# Nanobody changes against a bAvd-like domain-containing protein

The target is a bAvd-like domain-containing protein from Bacteria candidate phyla.

Target sequence: MDHNSISLIPKAYELHKNLYQVLKTFPKGDKYNLGNEIKLNSINLLELFLEAESTPKEWKMPLLNKANVKLSMLKLFIRLANDLGIIDQKTMINIQEQLQEVGRMLGGWIKFLTKT

Starting nanobody, numbered sequentially along the chain: QVQLQESGGGLVQPGGSLRLSCAASGSIGFSLTMGWYRQTPGNQRELVATIFRTMPNLYADSLKGRFTISRENAENTVYLQMNSLKPEDTAIYYCKYNVLGASLDIEDYWGQGTQVTVSS

Predicted structure:
Amino acid sequence: MDHNSISLIPKAYELHKNLYQVLKTFPKGDKYNLGNEIKLNSINLLELFLEAESTPKEWKMPLLNKANVKLSMLKLFIRLANDLGIIDQKTMINIQEQLQEVGRMLGGWIKFLTKT
Amino acid sequence: QVQLQESGGGLVQPGGSLRLSCAASGSIGFSLTMGWYRQTPGNQRELVATIFRTMPNLYADSLKGRFTISRENAENTVYLQMNSLKPEDTAIYYCKYNVLGASLDIEDYWGQGTQVTVSS
Repeated sequence: MDHNSISLIPKAYELHKNLYQVLKTFPKGDKYNLGNEIKLNSINLLELFLEAESTPKEWKMPLLNKANVKLSMLKLFIRLANDLGIIDQKTMINIQEQLQEVGRMLGGWIKFLTKT
Repeated sequence: QVQLQESGGGLVQPGGSLRLSCAASGSIGFSLTMGWYRQTPGNQRELVATIFRTMPNLYADSLKGRFTISRENAENTVYLQMNSLKPEDTAIYYCKYNVLGASLDIEDYWGQGTQVTVSS
């Protein structure tokens, strides 16, 4: 088992759960626009990690690179939600800490694959 | 319990075509990826083609567009259309499903394999 993926998938799942709860508090107009973008990127991120786990080592990189893009988009959208006053700073910081933890684990997985 | 059954293999002349199919029996969970691998004597199984949920289908470079993977979602059936077959395509072809388990673990299911032989 790839040691870098053991904790990543549960962490991405917990991130998705947190985002889902936060999105329930979005104003109706934002929920179906920016909120939907956040939800879809979070779902796609989790799916990409699951697919990368299921794919032979030599074929994982395209999936992980796409996951990196989705993670970056989530960071951007969460910052935007705070800039627009949809979420407060405490909520934004909490989510950004989760995103950065996932990012460190993803970066570690990519680094492992490029060394071997 | 999920069991995978391949069909469509056989003997074919160079330039010919075959269509492999892989059907799951029993209740299958959430399929993450489905694909085809092949194995020649003395070698490890190699990826031929994979269907992803999040990316375009992936093909081994050596196929040069001769193979097409597809699926029928309602039946959890995956197909491999093999055109312009060459003797080097001779191998045992295996289907593989990767299924998400209840604990976010990934369960690998392999078929028994079907022989494809390309010879004049």

All structures and binding outcomes here are computed predictions, and none has been measured in an experiment.

## CDR2 and the surface around the target's Glu51

Trial 1 puts arginine in place of the binder's Thr54 (CDR2) and serine in place of Asn98 (CDR3). Thr54 packs against the target's Glu47, Leu48 and Glu51 and hydrogen-bonds with Glu51 and Lys66, while Asn98 rests on the target's Ser54. The variant is predicted to bind less strongly than the starting design. It has no reliable pose. Arginine may be too long for the threonine's site despite the nearby acids, though the serine could also contribute.

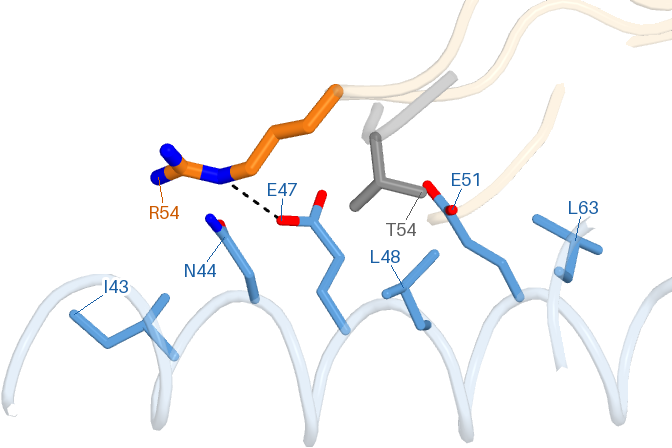
Arginine in place of Thr54 near the target's Glu47, Leu48 and Glu51, with the old side chain gray, the new one orange and target residues blue. Only one of the repeated predictions is pictured each time, with dashes for its possible hydrogen bonds; the text counts only contacts that most of the models share.

Trial 2 combines tyrosine in place of Leu32 (CDR1), tryptophan in place of Leu58 (CDR2) and serine in place of Asn98. The old residues touch the target's Leu50, Trp59 and Ser54, respectively. The result is a looser predicted binder than the starting design. Its placement is uncertain, so crowding by the larger rings is only one possible cause.

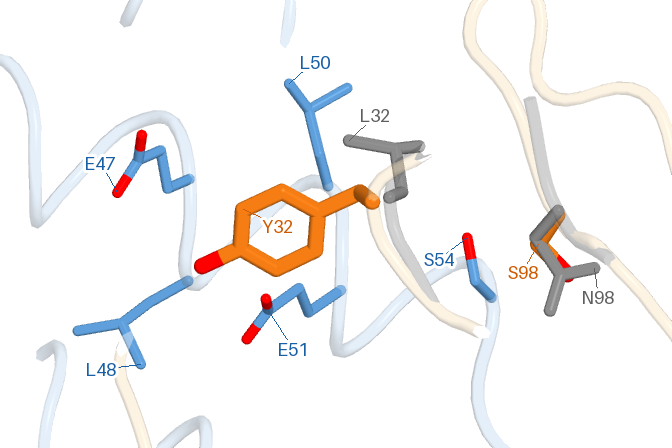
Tyrosine in place of Leu32 and serine in place of Asn98, laid onto the earlier pose near the target's Leu50, Glu51 and Ser54.

Trial 3 tests only tyrosine in place of Thr54, the binder residue against the target's Glu47, Leu48 and Glu51. Compared with the starting design, it ranks lower for predicted binding. No dependable pose emerges. Tyrosine retains a hydroxyl but holds it much farther from the backbone, probably beyond the threonine's hydrogen-bonding position.

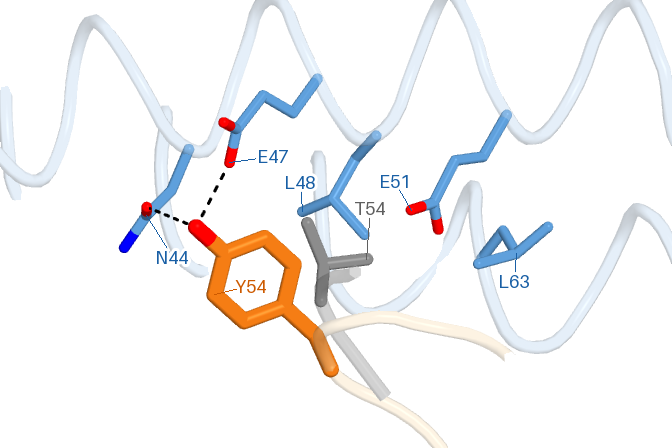
Tyrosine in place of Thr54, with the target's Glu47, Leu48 and Glu51.

## Contacts from CDR2 and CDR3 along the target's helices

Trial 4 puts isoleucine in place of Leu104, a CDR3 residue lying against the target's Ile9 and Tyr13. This leaves predicted binding about the same. Isoleucine keeps the Tyr13 contact and loses Ile9, suggesting some tolerance for side-chain shape here. The starting design is retained.

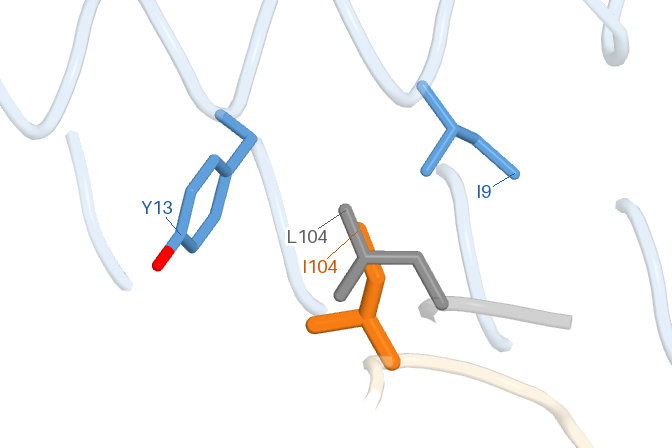
Isoleucine in place of Leu104, with the target's Ile9 and Tyr13.

Trial 5 pairs methionine in place of Leu58, which packs against the target's Trp59, with arginine in place of Lys96 (CDR3), which grazes the target's Ser54. In the model, this variant appears to bind more strongly than the starting design. Met58 reaches the target's Pro62 as well as Trp59, and Arg96 hydrogen-bonds to the backbone of Ser54. Both side chains reach farther, and either could explain the gain. The pair is carried forward as the best design so far.

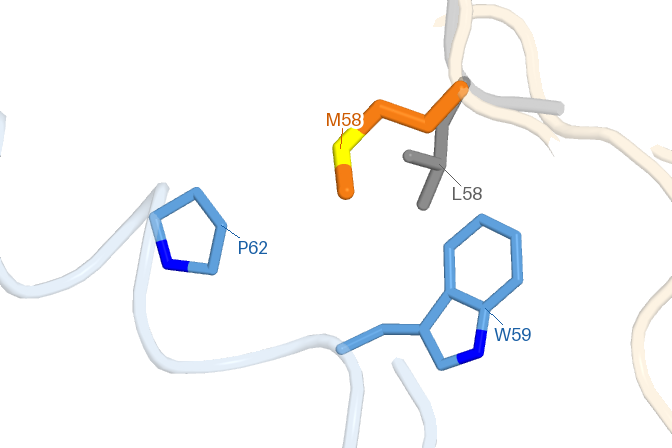
Methionine in place of Leu58, with the target's Trp59 and Pro62.

Trial 6 introduces proline in place of Phe52 and tryptophan in place of Tyr59 in CDR2, and isoleucine in place of Leu100 in CDR3. Phe52 lies on the target's Glu51 and Leu63, Tyr59 brushes the target's Trp59, and Leu100 meets its Leu50. The predicted result is a far looser binder than the best design so far. The complex is poorly defined. Proline removes an aromatic surface and may distort the loop, but its effect is not isolated.

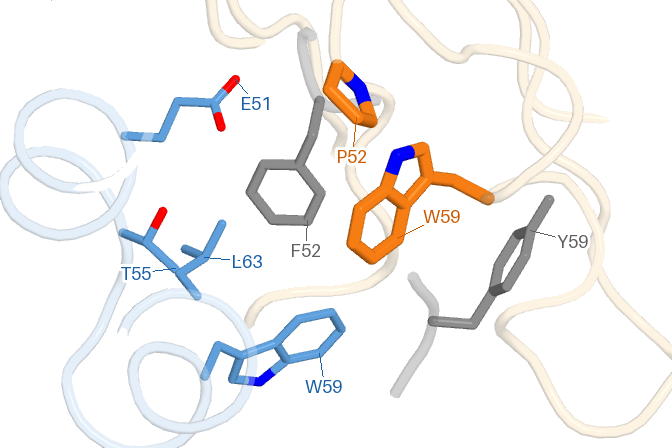
Proline in place of Phe52 and tryptophan in place of the binder's Tyr59, laid onto the earlier pose near the target's Glu51, Trp59 and Leu63.

Trial 7 combines tyrosine in place of Thr54 with serine in place of Asn98. The threonine still hydrogen-bonds with the target's Glu51 and Lys66, and the asparagine touches the target's Ser54. Against the best design so far, the variant ranks far lower for predicted binding. It lacks a reliable pose, and either change could be responsible.

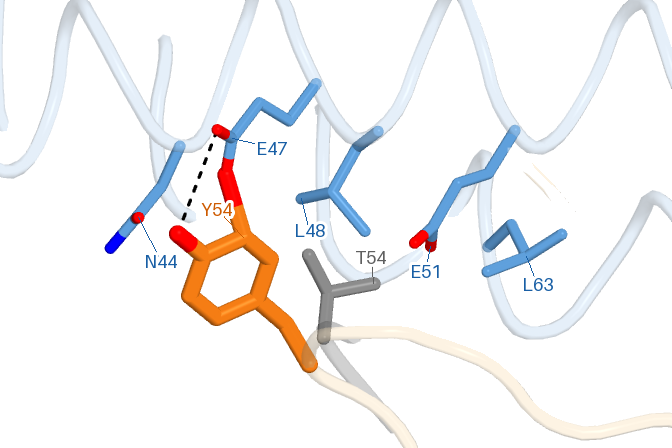
Tyrosine in place of Thr54, with the target's Asn44, Glu47, Leu48 and Glu51.

Trial 8 makes the single change of tyrosine in place of Thr54, beside the target's Glu47, Leu48 and Glu51, now with Met58 and Arg96 present in the binder. This produces far weaker predicted binding than the best design so far. The pose is again uncertain. Tyrosine therefore suffices for a large loss without the serine, plausibly because its ring does not fit.

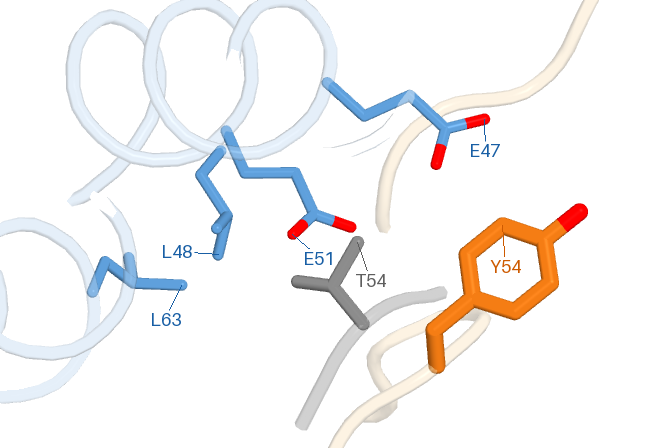
Tyrosine in place of Thr54, laid onto the earlier pose near the target's Glu47, Leu48, Glu51 and Leu63.

Trial 9 uses valine in place of Phe52, glutamate in place of Thr54 and valine in place of Leu104. The first two old residues share the target's Glu51, and the third touches its Tyr13. The variant is expected to bind much less strongly than the best design so far. No clear pose is found. The glutamate may be repelled by the target's Glu47 and Glu51, while both valines offer less packing surface.

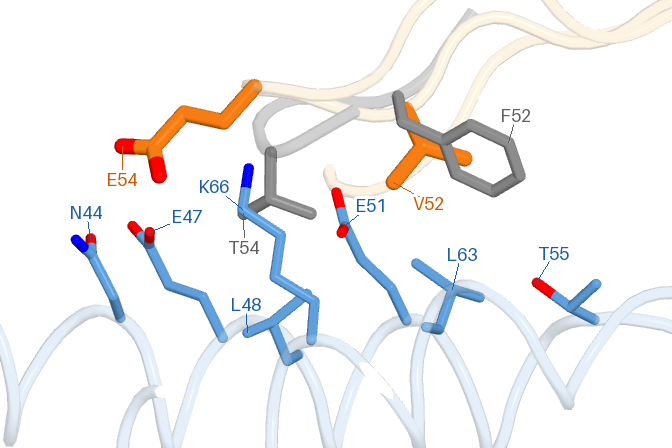
Glutamate in place of Thr54 and valine in place of Phe52, laid onto the earlier pose near the target's Glu47, Glu51 and Leu63.

## CDR1 and CDR3 around the target's Leu50

Trial 10 puts valine in place of Ile106, which packs from CDR3 against the target's Leu50, Glu53 and Ser54. The resulting nanobody is a looser predicted binder than the best design so far. Its pose is unreliable, but valine is one carbon smaller and may leave this site underfilled.

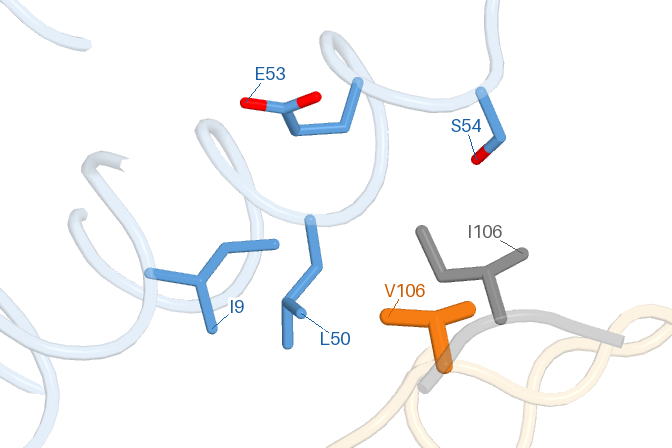
Valine in place of Ile106, with the target's Ile9, Leu50, Glu53 and Ser54.

Trial 11 pairs valine in place of Ile106, at that same site, with isoleucine in place of Phe30, a CDR1 residue that just brushes the target's Glu47. Measured against the best design so far, its computed binding ranks lower. Ile30 makes no stable contact, Val106 only skims the target's Leu50, Glu53 and Ser54, and the binder's Thr54 loses its packing against Glu51. This supports the idea that valine is too short.

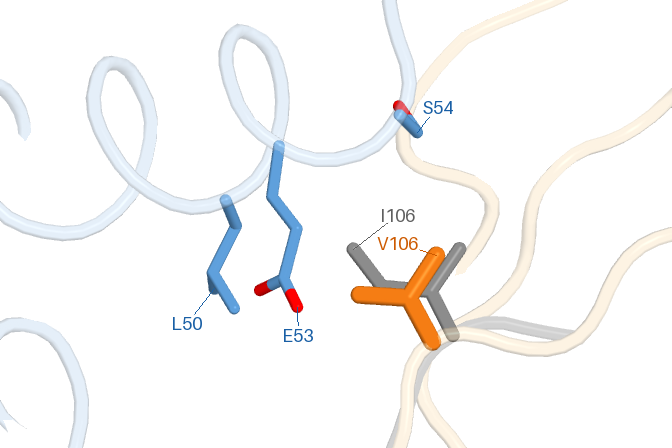
Valine in place of Ile106, with the target's Leu50, Glu53 and Ser54.

Trial 12 introduces aspartate in place of Leu32, together with arginine in place of Ser103 and asparagine in place of Asp108 in CDR3. Leu32 packs against the target's Leu50, while the other two have no lasting target contact. The changes produce far tighter predicted binding than the best design so far.

The nanobody shifts on the target. Asp32 only grazes Leu50, Arg103 makes no stable contact, and Asn108 hydrogen-bonds to the target's Ser54. The binder's Thr33 and Thr50 gain hydrogen bonds to the target's Glu51, and Phe30 reaches its Tyr13. The binder's Leu47 leaves the target's Pro56, Phe52 leaves Leu63, and Arg53 loses its salt bridge to Glu47. The gain may come from the new pose as a whole and cannot be assigned to one change. All three are carried forward.

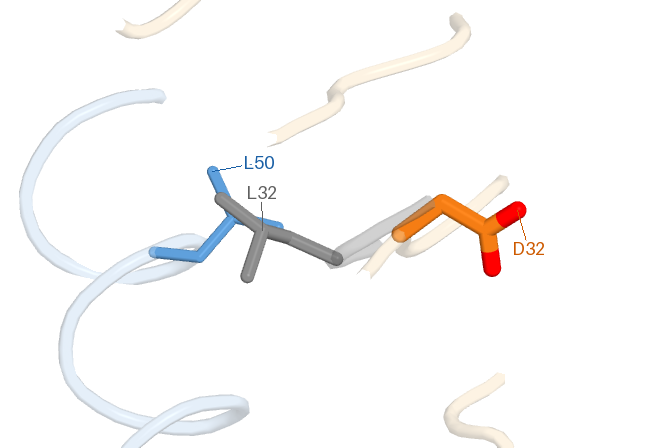
Aspartate in place of Leu32 beside the target's Leu50, with the old binder laid onto the new pose.

## The polar center at the target's Glu47, Glu51 and Ser54

Trial 13 combines proline in place of Phe52 with serine in place of Thr54. Phe52 now lies on the target's Glu47 and Glu51, while Thr54 packs against its Leu40 and Glu47 and hydrogen-bonds with Asn44 and Glu47. The variant appears in the model to bind far less strongly than the best design so far. It has no trustworthy pose. Serine keeps the hydroxyl but loses a methyl, and proline alone could be disruptive.

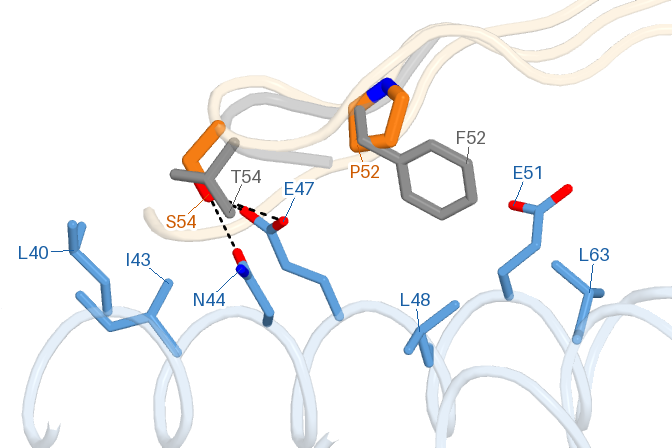
Serine in place of Thr54 and proline in place of Phe52, with the target's Leu40, Asn44, Glu47 and Glu51.

Trial 14 tests leucine in place of Phe30, asparagine in place of Asp32 and glutamine in place of Ile106. Phe30 meets the target's Tyr13, Asp32 skims Leu50, and Ile106 packs against Ile9, Leu50 and Glu53. This gives a much looser predicted binder than the best design so far.

Neither new CDR1 residue holds a contact. Gln106 keeps Leu50 and Glu53 and hydrogen-bonds to both, but loses Ile9. The binder's Arg96 gains a salt bridge and Asn98 gains hydrogen bonds, while Thr33, Thr54 and Met58 lose packing against the target's Glu51, Leu40 and Trp59, respectively. The added polar bonds apparently do not make up for the lost packing.

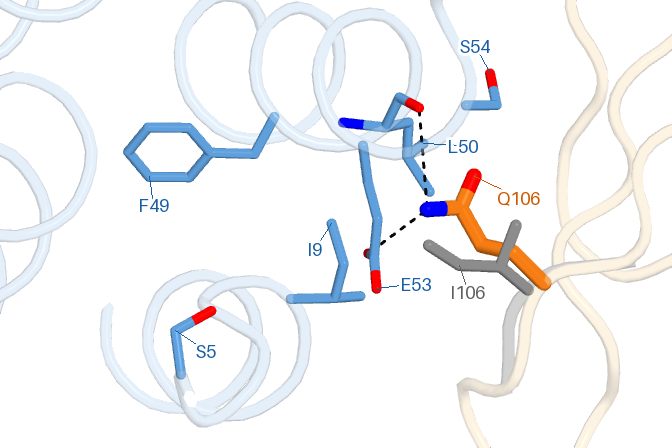
Glutamine in place of Ile106, with the target's Ile9, Leu50, Glu53 and Ser54.

Trial 15 uses leucine in place of Phe30, phenylalanine in place of Arg96 and isoleucine in place of Leu104. Phe30 touches the target's Tyr13, Arg96 hydrogen-bonds to the backbone of its Ser54, and Leu104 packs against its Pro10 and Tyr13. Set beside the best design so far, the variant ranks far lower for predicted binding. Its placement is unresolved. Phenylalanine cannot supply the arginine's hydrogen bond, although the other changes may also matter.

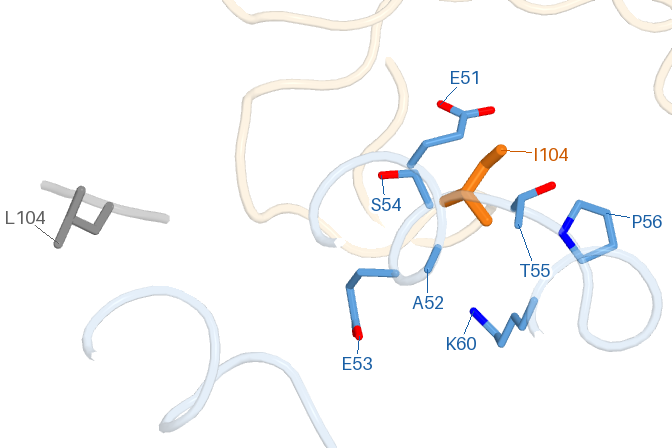
Isoleucine in place of Leu104, laid onto the earlier pose, with the target's Glu51, Glu53, Ser54 and Pro56 drawn.

Trial 16 puts lysine in place of Thr33, a CDR1 residue that packs against and hydrogen-bonds to the target's Glu51. This produces much weaker predicted binding than the best design so far. No reliable pose results. Although its charge complements glutamate, lysine is probably too long for a site that threonine already reaches.

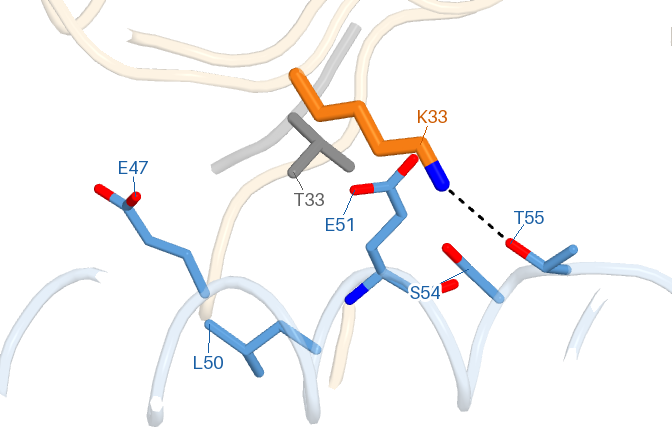
Lysine in place of Thr33, with the target's Glu47, Leu50, Glu51 and Ser54.

Trial 17 restores two starting residues, with leucine in place of Met58 and aspartate in place of Asn108. Met58 packs against the target's Trp59 and Leu63, and Asn108 hydrogen-bonds to its Ser54. The variant is predicted to bind far less strongly than the best design so far. The pose is uncertain. Leucine's shorter reach or aspartate's charge, facing an acidic target surface, could each explain the loss.

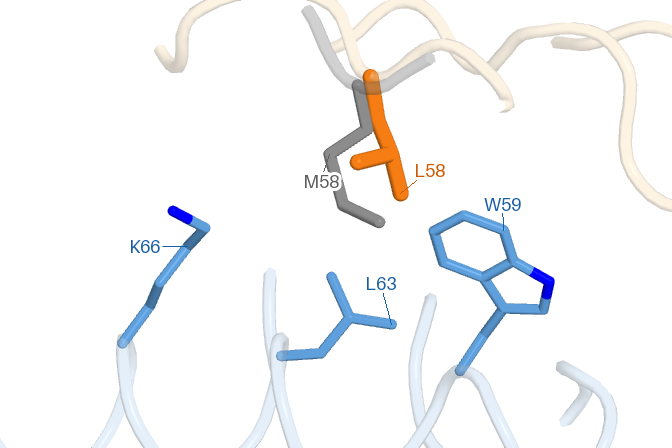
Leucine in place of Met58, with the target's Trp59, Leu63 and Lys66.

Trial 18 tests glutamine in place of Asn98, which packs against the target's Leu50 and Ser54 and hydrogen-bonds to its Glu51. The result is a far looser predicted binder than the best design so far. The model finds no convincing pose. Both side chains end in an amide, so the extra carbon likely pushes that group out of position.

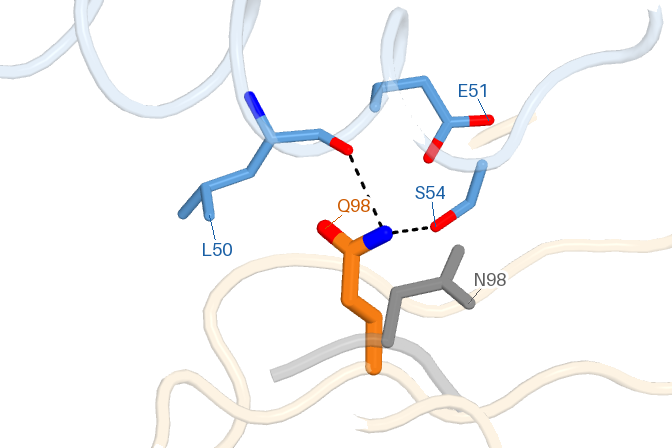
Glutamine in place of Asn98, with the target's Leu50, Glu51 and Ser54.

## The CDR1 edge of the interface

Trial 19 puts phenylalanine in place of Ser31, which makes only slight contact with the target's Glu47 and Leu50. Against the best design so far, it ranks higher for predicted binding. The ring packs against the target's Tyr13, His16, Ile43 and Leu46, probably covering a largely nonpolar patch that serine cannot reach.

The binder's Phe30 gives up Tyr13. Arg96 trades its bond to the target's Ser54 for a salt bridge with Glu51, and Asn98 trades packing on Ser54 for hydrogen bonds to that residue and the Leu50 backbone. The change is kept.

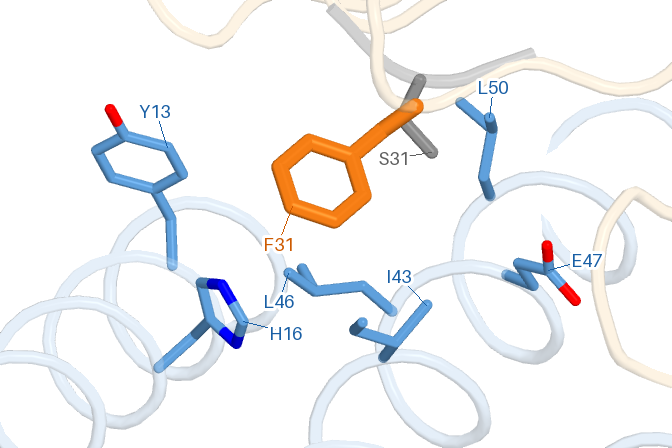
Phenylalanine in place of Ser31, with the target's Tyr13, His16, Ile43 and Leu46.

## What the predictions favor for this target

The design from trial 19 is the best overall, with a confidently modelled interface and far stronger predicted binding than the start. It carries Phe31, Asp32, Met58, Arg96, Arg103 and Asn108.

Final sequence: QVQLQESGGGLVQPGGSLRLSCAASGSIGFFDTMGWYRQTPGNQRELVATIFRTMPNMYADSLKGRFTISRENAENTVYLQMNSLKPEDTAIYYCRYNVLGARLDIENYWGQGTQVTVSS

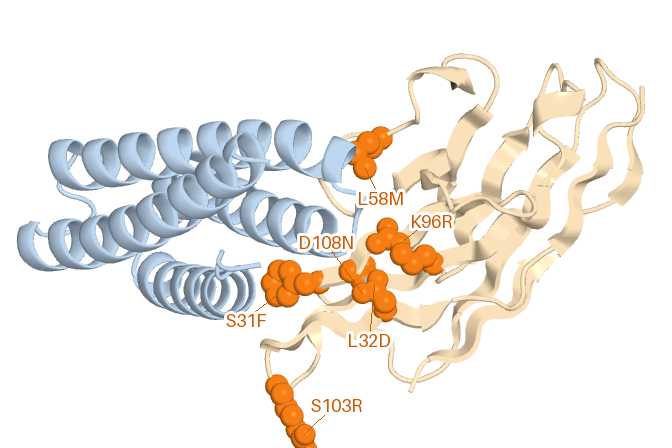
The final complex, with the target pale blue, the binder pale orange and side chains that differ from the start as orange spheres.

At the center, the predictions favor compact polar side chains. The binder's Thr33, Thr50 and Asn98 hydrogen-bond to the target's Glu51, and Arg96 adds a salt bridge to it. The binder's Thr54 bonds with the target's Asn44 and Glu47, while Asn98 and Asn108 bond with the target's Ser54.

Around this center, they favor nonpolar side chains with enough reach. An aromatic ring at binder position 31 covers the target's Tyr13, His16, Ile43 and Leu46. The binder's Ile106 meets Ile9, Leu50 and Glu53, Leu104 meets Pro10 and Tyr13, and Met58 meets Trp59 and Leu63. Phe52 lies across the target's two central glutamates, and every variant replacing it fares much worse, though always alongside other changes.

The clearest things to avoid are larger residues at the binder's close polar contacts (lysine at 33, tyrosine at 54 and glutamine at 98) and the smaller valine at 106. Each weakens predicted binding on its own, which suggests that a complementary charge or an added hydrogen-bonding group helps here only when the side chain also fits.